# Computed variants of an antibody Fv against a bacterial cupin domain-containing protein

The target was a cupin domain-containing protein from Bacteria, and the binder was an antibody Fv.

Target sequence: MIPIISAHSAKGAFFKVLATTEKSQVAVMTLEPGEDSGEGDIHTGDQVIYILEGEARVVVKDEEGIARKGDVTVIPAQSPHRIYNNVGATLFFLSFYSSPEY

Starting design, heavy and light chains: VH: EVQLVQSGAEVKKPGESLKISCKGSGYIFTYYSIHWVRQAPGQRLEWMGSIKAENGNTAYNQKFKDRFVFSLDTSVSTAYLQISSLKAEDTAVYYCARRQLQVMAYWGQGTTVTVSS VL: DIQMTQSPSSVSASVGDRVTITCSASQGIGDHLNWYQQKPGKAPKLLIYHTDNLESGVPSRFSGSGSGTDFTLTISSLQPEDFATYYCQYQKGQIATFGGGTKLEIK

Here is the predicted structure of the unmutated complex.
């Protein structure tokens, strides 16, 4: 039976794993203004990010972009990345890892 | 697989120096910080400080800002802890650890240092 | 500087007991509180990160809770292999602080 989990119930946590299966992992992250995801994130699998609230500056290798509520970005495997909250509102986003990392 | 392998045990006399190595493998060394943690016999874990492998920037616990020096050789994915002017109170196990998501998820096996007169 | 205070400093309990260890921060730390287990002669092992995320491979009898300044580690049904010293740790950015540790002895 597949669990049904409220992502919003974990808003406020810096990082919370919601679900893990053999091939998939879902987590959420909350970053307050001026915070970031931490240096040196790189994963063996792909990471899909969906912005639930706020605005993220997404840095992947040499490239960066702005993702806002409703936007999706995919960080390919083996890509160093970092997510920043450079605006005055809370950033809340979901990450899907293919395969589990945490 | 992420691994941190530390140099072997050391027996030293007061006044000598030593340099502990911590070699990282299974990840891109320059993307993470290495933290150093000390544990004297029977005592608590003490955070000594950290070094960013990306740029060599250090942060030291005030207690350890003298005689203790963190350094890197990124060409061999290795962090170093150098202790000068050793004292008997430096007898401890010294650990390196790599940060992930603001937590020390990966630890070296520890380097036992004995300083005896 | 943020100080971490653990209690109790030691506890003796029987297999099957529920054990709770507490950790208090000298000021608010959000959820940036981690728990480690250390067995004699071994490096610390991460159990729980960011208050309540269970590390992969850690038995589900371990759980964490709390926020702000007050945090707990709970072992719901103590097993013989759980004798160890447990440490809480604040970590954010380049700095970290460990609690004083709690030695858990199994009777």
């Amino acid at each position: 039976m597949i669990p049904i989990i409220s992502a919003h119930s974990a808003k406020g946590a810096f990082f919370k794993v919601l679900a893990t299966t053999e091939k998939s992992q879902v987590a959420v992250m909350t970053l307050e203004p001026g915070e970031d995801s931490g240096e040196g994130d790189i994963h063996t699998g792909d990471q899909v990010i969906y912005i639930l609230e706020g605005e993220a500056r997404v840095v992947v290798k040499d490239e960066e972009g702005i993702a806002r509520k409703g936007d999706v970005t995919v960080i390919p495997a083996q890509s160093p990345h970092r997510i920043y909250n450079n605006v005055g509102a809370t950033l809340f986003f979901l990450s899907f890892y293919s395969s589990p990392e945490y | 697989e992420v691994q941190l392998v530390q140099s072997g045990a050391e027996v030293k006399k007061p006044g000598e120096s030593l340099k502990i190595s911590c070699k990282g493998s299974g990840y891109i060394f320059t993307y993470y910080s290495i933290h150093w943690v000390r544990q004297a016999p029977g005592q608590r874990l003490e955070w000594m400080g950290s070094i960013k492998a990306e740029n060599g920037n250090t942060a030291y616990n005030q207690k350890f800002k003298d005689r203790f020096v963190f350094s890197l050789d990124t060409s061999v994915s290795t962090a170093y802890l150098q202790i000068s002017s050793l004292k008997a109170e430096d007898t401890a196990v010294y650990y390196c650890a790599r940060r992930q998501l603001q937590v020390m998820a990966y630890w070296g096996q520890g380097t036992t240092v004995t300083v005896s007169s | 500087d943020i100080q971490m205070t653990q209690s109790p400093s030691s506890v003796s309990a029987s297999v099957g007991d529920r054990v709770t260890i507490t950790c208090s921060a000298s000021q608010g730390i959000g959820d940036h509180l981690n728990w480690y287990q250390q067995k004699p002669g071994k490096a610390p092992k991460l159990l729980i990160y960011h208050t309540d995320n269970l590390e992969s491979g850690v038995p589900s009898r371990f759980s964490g809770s709390g926020s702000g300044t007050d945090f707990t580690l709970t072992i719901s049904s103590l097993q013989p292999e759980d004798f160890a010293t447990y440490y809480c740790q604040y970590q954010k950015g380049q700095i970290a602080t460990f609690g004083g540790g709690t030695k858990l002895e199994i009777k």

Every structure here was a model and every binding outcome a prediction scored from such models; nothing was measured. Residues are numbered sequentially along each chain shown, not by an antibody numbering scheme.

## Light-chain Ser56Gln

The first variant carried light-chain Ser56Gln, at the end of CDR-L2, and was predicted to be tolerated, with binding about level with the starting design. Ser56 had made no lasting contact with the target. Gln56 reached target Tyr102, packing against it and hydrogen-bonding to its backbone through the side chain. Elsewhere, heavy-chain Tyr32 lost its hydrogen bond to the backbone of target Gly40, which may have offset the gain. The starting design remained the best so far.

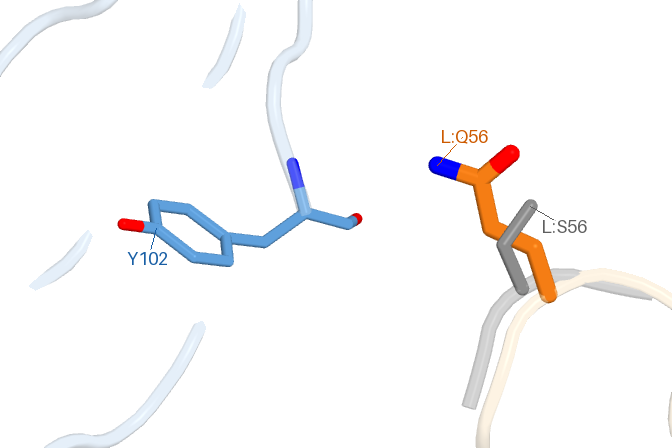
Close-up of light-chain Ser56Gln with target Tyr102; the old side chain is gray, the new one orange and the target's residues blue. Here and below, any dashes link polar atoms that lie close in one sampled model; only those that persist from model to model count as bonds in the text.

## Heavy-chain Tyr31His with light-chain Asp31Leu

This variant joined heavy-chain Tyr31His, in CDR-H1, to light-chain Asp31Leu, in CDR-L1. By the model, it was far less likely to bind than the starting design, which stayed in place. Heavy-chain Tyr31 had packed against target Gly40 and Pro80 and shared a backbone-to-backbone hydrogen bond with Gly40. Light-chain Asp31 had rested on target Ala13 and hydrogen-bonded to the backbone of target Phe14. The model did not place either new residue reliably, so their contacts cannot be described. Leucine has no polar side-chain group to replace aspartate's hydrogen bond, a plausible part of the loss, but the two mutations were not separated.

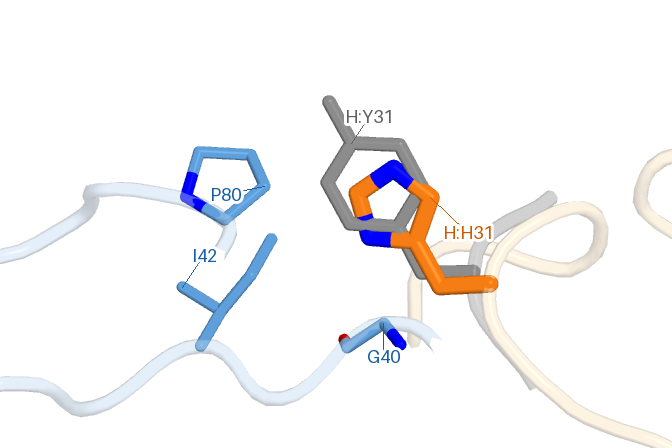
Close-up of heavy-chain Tyr31His with target Gly40, Ile42 and Pro80.

## Heavy-chain Ser33Asn with light-chain Asp31Trp

Heavy-chain Ser33Asn, in CDR-H1, was combined with light-chain Asp31Trp, and the pair was predicted to be damaging relative to the starting design, which was kept. Ser33 had hydrogen-bonded to target Glu39 through both its backbone and its side chain; Asn33 kept only the side-chain bond. Trp31 packed against target Gly12 and Ala13 but lost the hydrogen bond to the backbone of target Phe14. The lost polar contacts probably outweighed the added aromatic surface, though the share of each mutation is unknown.

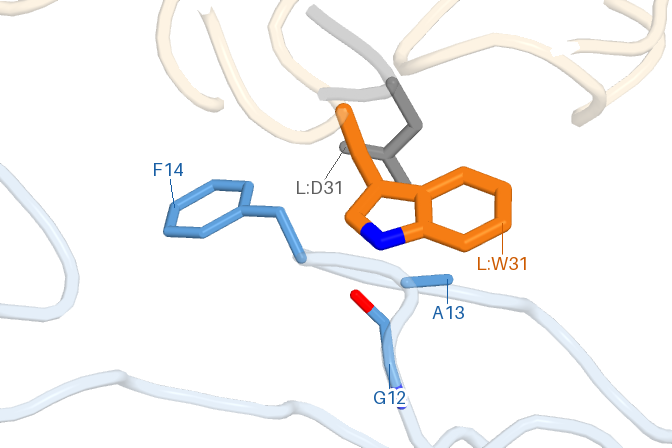
Close-up of light-chain Asp31Trp with target Gly12, Ala13 and Phe14.

## Heavy-chain Arg99His with light-chain Lys92Arg

Here heavy-chain Arg99His, in CDR-H3, was paired with light-chain Lys92Arg, in CDR-L3. The two together were predicted to be neutral, and the starting design stayed the best so far. Arg99 had formed a salt bridge with target Glu39, whereas His99 made only slight contact with it. Light-chain Arg92 preserved lysine's salt bridge with target Glu35 and also packed against that residue. A charge contact weakened at one site and kept at the other would fit an even result, but the pair hides any opposing effects.

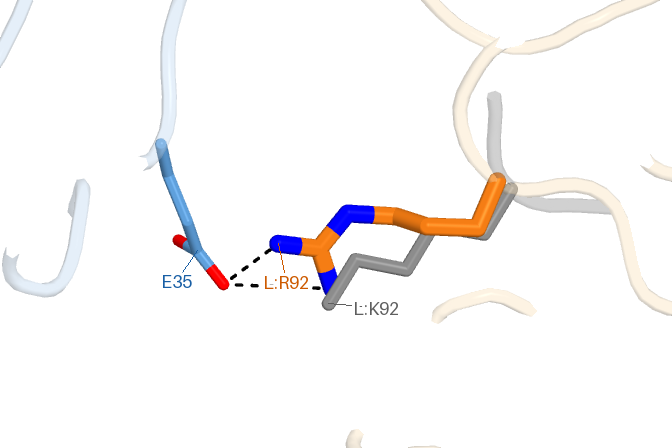
Close-up of light-chain Lys92Arg with target Glu35.

## Light-chain Gly30Arg

Light-chain Gly30Arg, in CDR-L1, was more likely to bind than the starting design, by the model, and became the best design so far. Gly30 had no lasting target contact. Arg30 formed a salt bridge with target Glu35, packed against target Phe14, and hydrogen-bonded through its side chain to the backbones of target Gly12 and Thr30. This mutation was made alone, so the predicted gain belonged to it. The likely reason is that a long, positively charged side chain suited an acidic patch that glycine had left unused.

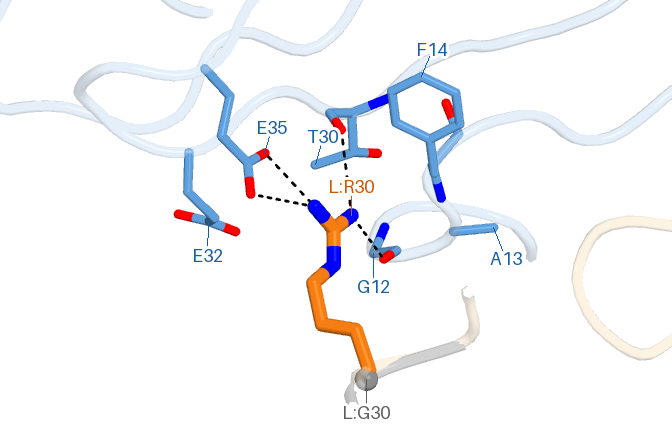
Close-up of light-chain Gly30Arg with target Gly12, Ala13, Phe14, Thr30, Glu32 and Glu35.

## Light-chain Asn53Ile

On the Arg30 design, light-chain Asn53Ile, in CDR-L2, was predicted to be damaging, and it was not carried forward. Asn53 had used its side chain to hydrogen-bond to the backbones of target Phe15 and Val17, while packing against target Lys16. Ile53 instead packed against Phe15 and Val17. Its purely hydrophobic side chain could not replace the hydrogen bonds, which probably explains the loss. Neighboring contacts also shifted: light-chain Tyr49 moved from Phe15 to target Tyr102, and heavy-chain Leu101 no longer packed against Phe15.

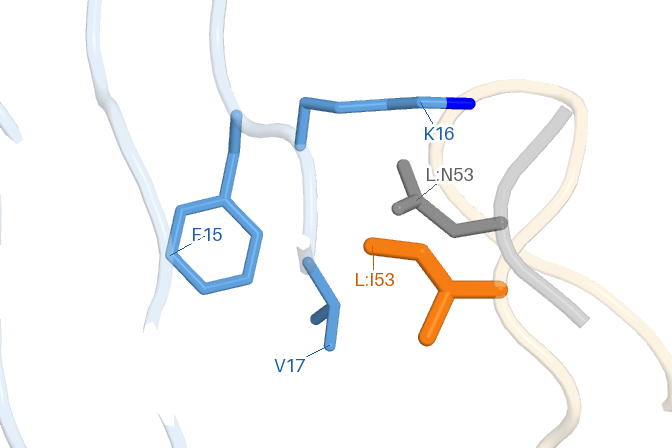
Close-up of light-chain Asn53Ile with target Phe15, Lys16 and Val17.

## Heavy-chain Ser33Glu with heavy-chain Leu101Asn

Two heavy-chain mutations, Ser33Glu in CDR-H1 and Leu101Asn in CDR-H3, made a variant less likely to bind than the Arg30 design, by the model. That design therefore remained the best so far. In place of serine's two hydrogen bonds to target Glu39, Glu33 set a second negative charge beside it. Leu101 had packed against target Phe15 and Tyr102; Asn101 kept Tyr102, adding a hydrogen bond to it, but let go of Phe15. Heavy-chain Arg99 also lost its salt bridge with Glu39. Charge repulsion at Glu39 is a reasonable suspect, although the change at position 101 may have contributed.

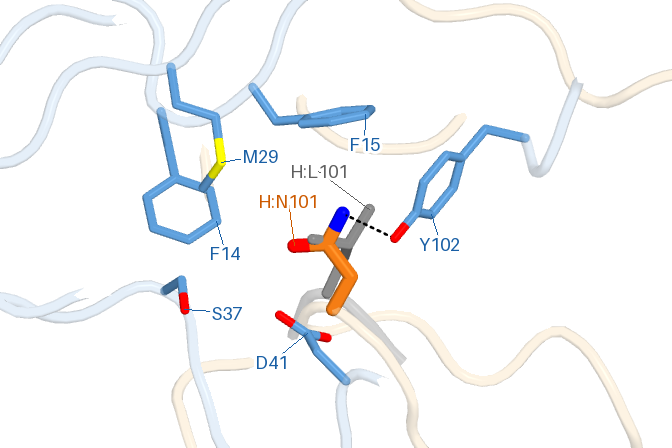
Close-up of heavy-chain Leu101Asn with target Phe14, Phe15, Met29, Ser37, Asp41 and Tyr102.

## Heavy-chain Tyr32Trp

Heavy-chain Tyr32Trp, in CDR-H1, was predicted to make no real difference, and the Arg30 design was retained. Tyr32 had packed against target Gly40 and hydrogen-bonded to its backbone through the side chain. Trp32 gave up that bond but packed against both Gly40 and target Asp41. The wider aromatic contact may have compensated for the missing hydrogen bond.

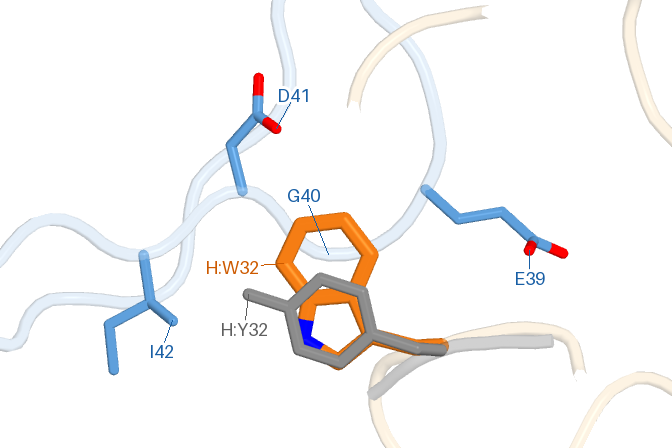
Close-up of heavy-chain Tyr32Trp with target Glu39, Gly40, Asp41 and Ile42.

## Light-chain Asp31Phe with light-chain His32Val

Light-chain Asp31Phe and His32Val, neighbors in CDR-L1, gave a variant predicted to be severely damaging compared with the Arg30 design, which was kept. Asp31 had packed against target Ala13 and hydrogen-bonded to the backbone of target Phe14. Phe31 left both and lay against target Glu35. Val32 still packed against Phe14, as His32 had, while light-chain Arg30 exchanged its packing on Phe14 for target Glu32. A hydrophobic ring beside an acidic residue was probably a poor trade for the aspartate hydrogen bond, but the pair does not show how much His32Val mattered.

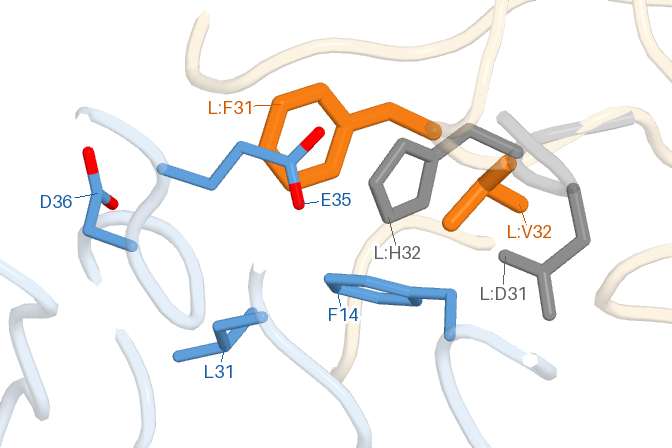
Close-up of light-chain Asp31Phe and His32Val, with the old binder laid onto the new pose, and target Phe14, Leu31, Glu35 and Asp36.

## Heavy-chain Tyr32Asn with heavy-chain Arg99Glu

Heavy-chain Tyr32Asn, in CDR-H1, and Arg99Glu, in CDR-H3, were predicted to be advantageous together, and this variant replaced the Arg30 design as the best so far. Asn32 kept tyrosine's side-chain hydrogen bond to the backbone of target Gly40 but not its packing there. Glu99 replaced a salt bridge with target Glu39 by a like charge close to it, which on its face looks unfavorable. Meanwhile, heavy-chain Arg98 gained a salt bridge with target Asp41. That new charge pairing may have helped, but the contacts do not fully explain the improvement, and neither mutation can be credited alone.

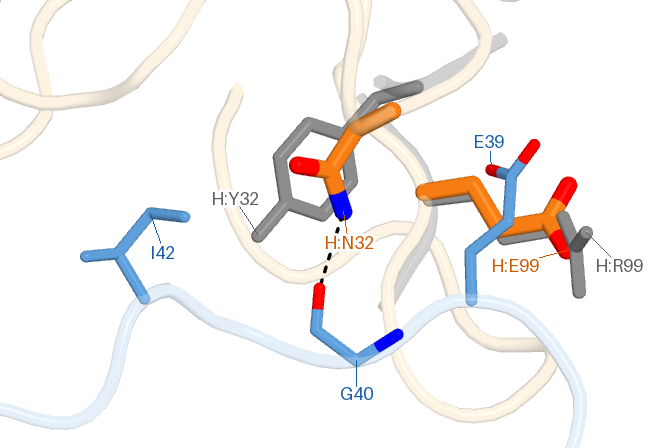
Close-up of heavy-chain Tyr32Asn and Arg99Glu with target Glu39, Gly40 and Ile42.

## Heavy-chain Tyr106Asn with light-chain Asp31Tyr

Heavy-chain Tyr106Asn, in CDR-H3, was introduced with light-chain Asp31Tyr, in CDR-L1. The model rated the variant less likely to bind than the new best design, which stayed unchanged. Tyr106 had only grazed target Asp41, and Asn106 made no lasting contact. Tyr31 packed against target Gly12 and Ala13 but lost aspartate's hydrogen bond to the backbone of target Phe14. Light-chain Arg30 also lost its packing on Phe14 and its hydrogen bond to the backbone of target Thr30. The larger aromatic side chain may have disturbed this contact network, though the mutations were not tested apart.

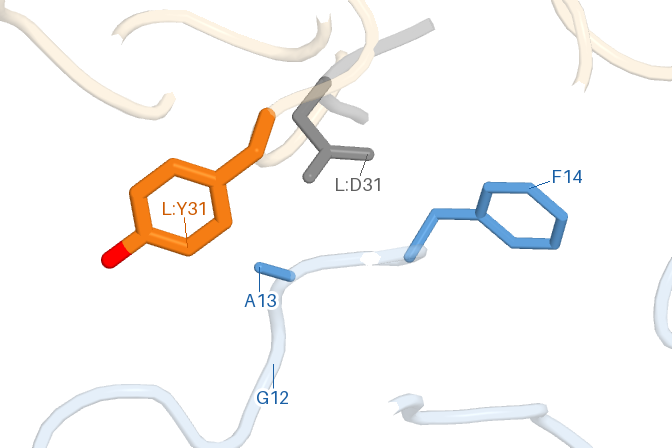
Close-up of light-chain Asp31Tyr with target Gly12, Ala13 and Phe14.

## Heavy-chain Asn32Asp

Starting from the design with Asn32, heavy-chain Asn32Asp was predicted to be damaging and was set aside. Asn32 had hydrogen-bonded through its side chain to the backbone of target Gly40; Asp32 had only marginal contact with Gly40 and target Glu39. Heavy-chain Lys52 gained a salt bridge with Glu39, but Ser33 lost its backbone hydrogen bond to Glu39 and Arg98 its salt bridge with target Asp41. Putting a negative charge in an already acidic neighborhood probably accounts for the decline.

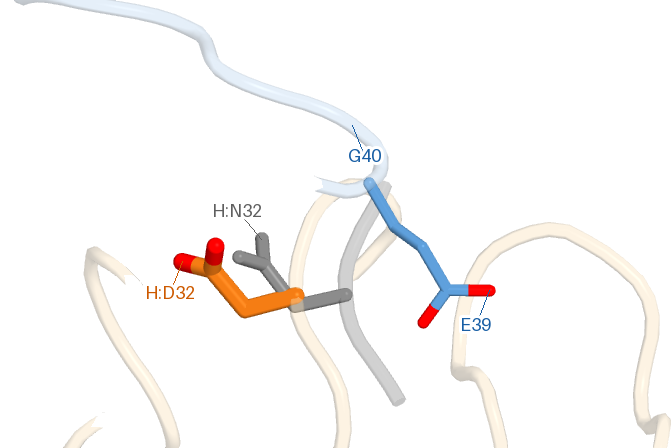
Close-up of heavy-chain Asn32Asp with target Glu39 and Gly40.

## Heavy-chain Tyr27Ile with heavy-chain Leu101Trp

Heavy-chain Tyr27Ile, in CDR-H1, and Leu101Trp, in CDR-H3, were predicted to be strongly damaging as a pair, leaving the best design so far unchanged. Position 27 had no lasting target contact before or after. Leu101 had packed against target Phe15 and Tyr102 and shared a backbone-to-backbone hydrogen bond with target Glu39. Trp101 kept all of these, hydrogen-bonded to Tyr102, and spread over target Met29, Ser37, Gly38, Glu39, Gly40 and His81. More contact therefore did not mean better predicted binding, and the contacts do not explain why.

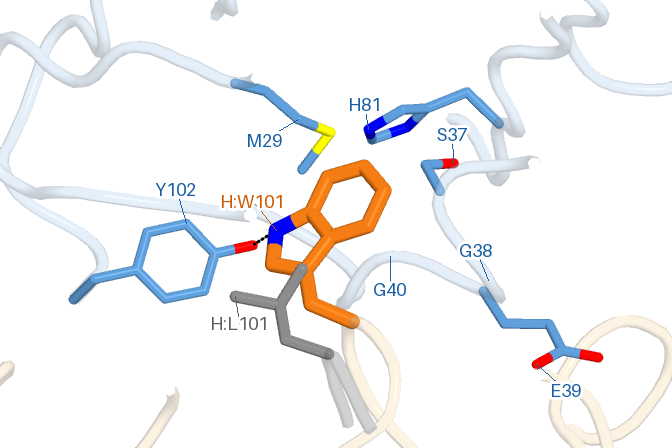
Close-up of heavy-chain Leu101Trp with target Met29, Ser37, Gly38, Glu39, Gly40, His81 and Tyr102.

## Light-chain His32Asp

Light-chain His32Asp, in CDR-L1, was predicted to be tolerated, with no meaningful change from the best design so far, which was retained. His32 had packed against target Phe14, while Asp32 made only a glancing contact. Light-chain Asn53 also stopped packing against target Lys16. Since losing the histidine ring cost little in the prediction, its contact with Phe14 was probably not essential.

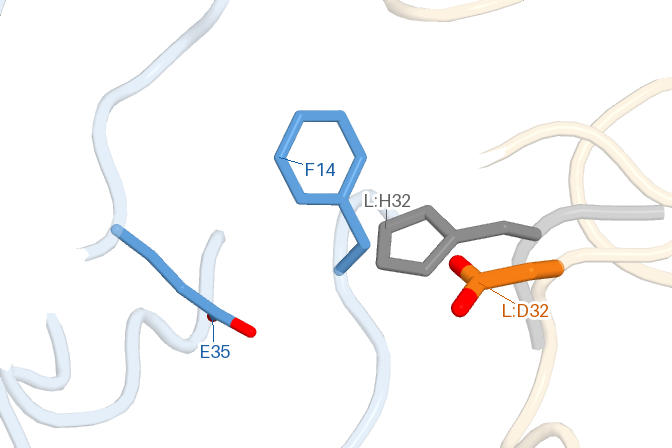
Close-up of light-chain His32Asp with target Phe14 and Glu35.

## Heavy-chain Tyr106Asp

Heavy-chain Tyr106Asp, in CDR-H3, left predicted binding essentially unchanged, so the best design so far was not replaced. Tyr106 had brushed target Asp41, and Asp106 made no lasting contact at all. With so little interaction to lose, a near-neutral outcome was unsurprising.

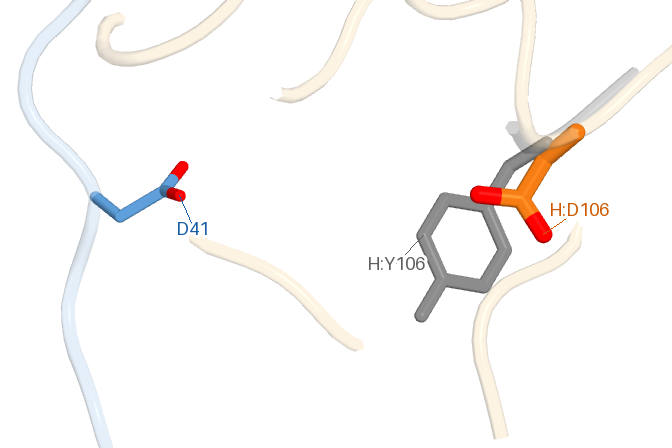
Close-up of heavy-chain Tyr106Asp with target Asp41.

## Heavy-chain Leu101Gly

Heavy-chain Leu101Gly, in CDR-H3, was far less likely to bind than the best design so far, by the model, and was not kept. Leu101 had packed against target Phe15 and Tyr102. Gly101 retained the backbone-to-backbone hydrogen bond with target Glu39 but had no side chain with which to cover the aromatic pair. Because this mutation stood alone, it pointed to the leucine side chain as important; the likely cause was lost hydrophobic packing. Heavy-chain Arg98 also lost its salt bridge with target Asp41.

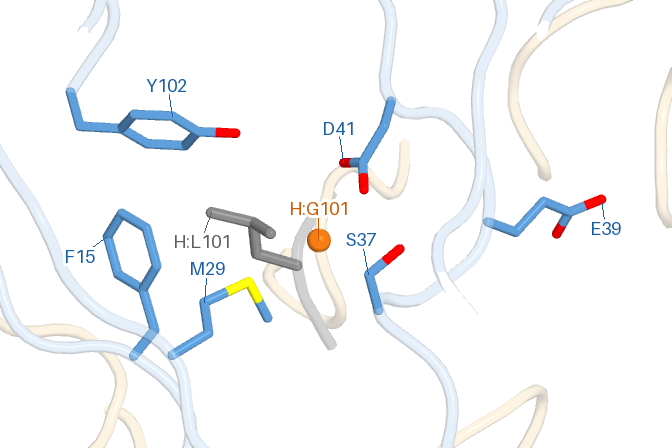
Close-up of heavy-chain Leu101Gly with target Phe15, Met29, Ser37, Glu39, Asp41 and Tyr102.

## Heavy-chain Leu101Ala with light-chain Asp52Phe

Heavy-chain Leu101Ala, in CDR-H3, was joined to light-chain Asp52Phe, in CDR-L2, and the combination was predicted to be damaging, so the best design so far stood. Ala101 lost the firm packing on target Phe15 and Tyr102 and the backbone hydrogen bond with target Glu39, leaving only faint contacts nearby. Phe52 still packed against target Lys16 but could not form aspartate's salt bridge with it. Smaller hydrophobic cover and a lost charge pair both fit the decline, and their shares cannot be told apart.

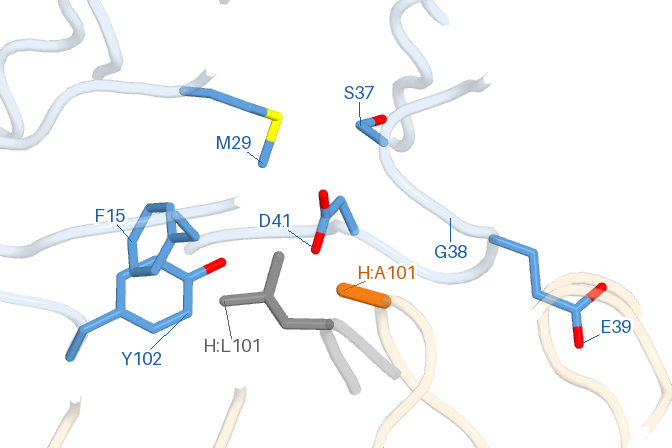
Close-up of heavy-chain Leu101Ala with target Phe15, Met29, Ser37, Gly38, Glu39, Asp41 and Tyr102.

## The best design overall

The best design overall was the starting Fv with light-chain Gly30Arg and heavy-chain Tyr32Asn and Arg99Glu. It was predicted to be far more likely to bind than the starting design, with moderate confidence in its modelled interface.

Final design, heavy and light chains: VH: EVQLVQSGAEVKKPGESLKISCKGSGYIFTYNSIHWVRQAPGQRLEWMGSIKAENGNTAYNQKFKDRFVFSLDTSVSTAYLQISSLKAEDTAVYYCAREQLQVMAYWGQGTTVTVSS VL: DIQMTQSPSSVSASVGDRVTITCSASQGIRDHLNWYQQKPGKAPKLLIYHTDNLESGVPSRFSGSGSGTDFTLTISSLQPEDFATYYCQYQKGQIATFGGGTKLEIK

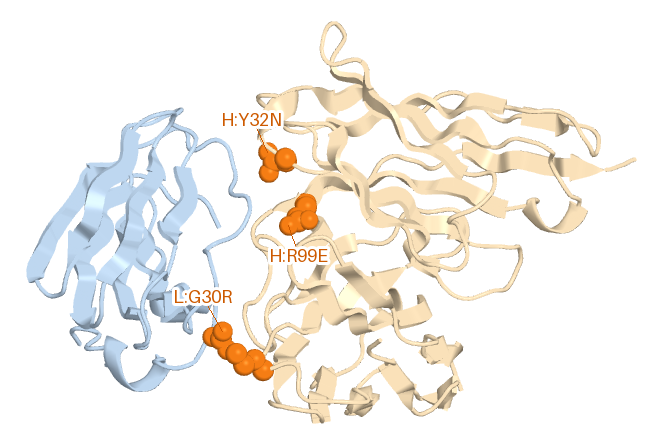
The whole final complex, with the target pale blue, the binder pale orange and the side chains that differ from the start shown as orange spheres.

## What this target wanted from a binder

The predictions favored a binder that met the target's acidic surface with well-placed positive charge. Light-chain position 30 gave the clearest case: arginine there reached target Glu35 and Phe14 together. Light-chain position 92 also faced Glu35, and lysine or arginine could bridge to it, although arginine was tried only alongside another mutation. Positive charge was not needed everywhere, since heavy-chain Arg99 gave way to glutamate within an advantageous pair.

Heavy-chain position 101 favored a mid-sized hydrophobic side chain against target Phe15 and Tyr102. Glycine alone was strongly damaging, and asparagine, alanine and tryptophan all appeared in damaging pairs. Leucine was the best residue tried, and neither trimming it nor enlarging it looked promising.

Small polar side chains mattered where they met the target's backbone. Light-chain Asn53 was better than isoleucine. Light-chain Asp31 was best left alone: leucine, tryptophan, phenylalanine and tyrosine all came in damaging variants, though always with a second mutation. Heavy-chain Ser33, bonded to target Glu39, likewise had no successful replacement, with the same caution. At heavy-chain position 32, asparagine was favored over aspartate, which suggests avoiding negative charge there, while tyrosine and tryptophan were predicted to be about equal in the earlier background.

Light-chain Asp52, paired with target Lys16, was worth keeping on charge grounds, but its only replacement was tested together with a change at Leu101. Light-chain positions 32 and 56 and heavy-chain position 106 each tolerated a single mutation, so they appeared freer to vary. Overall, the predictions favored keeping the specific polar and charged contacts over simply adding aromatic bulk.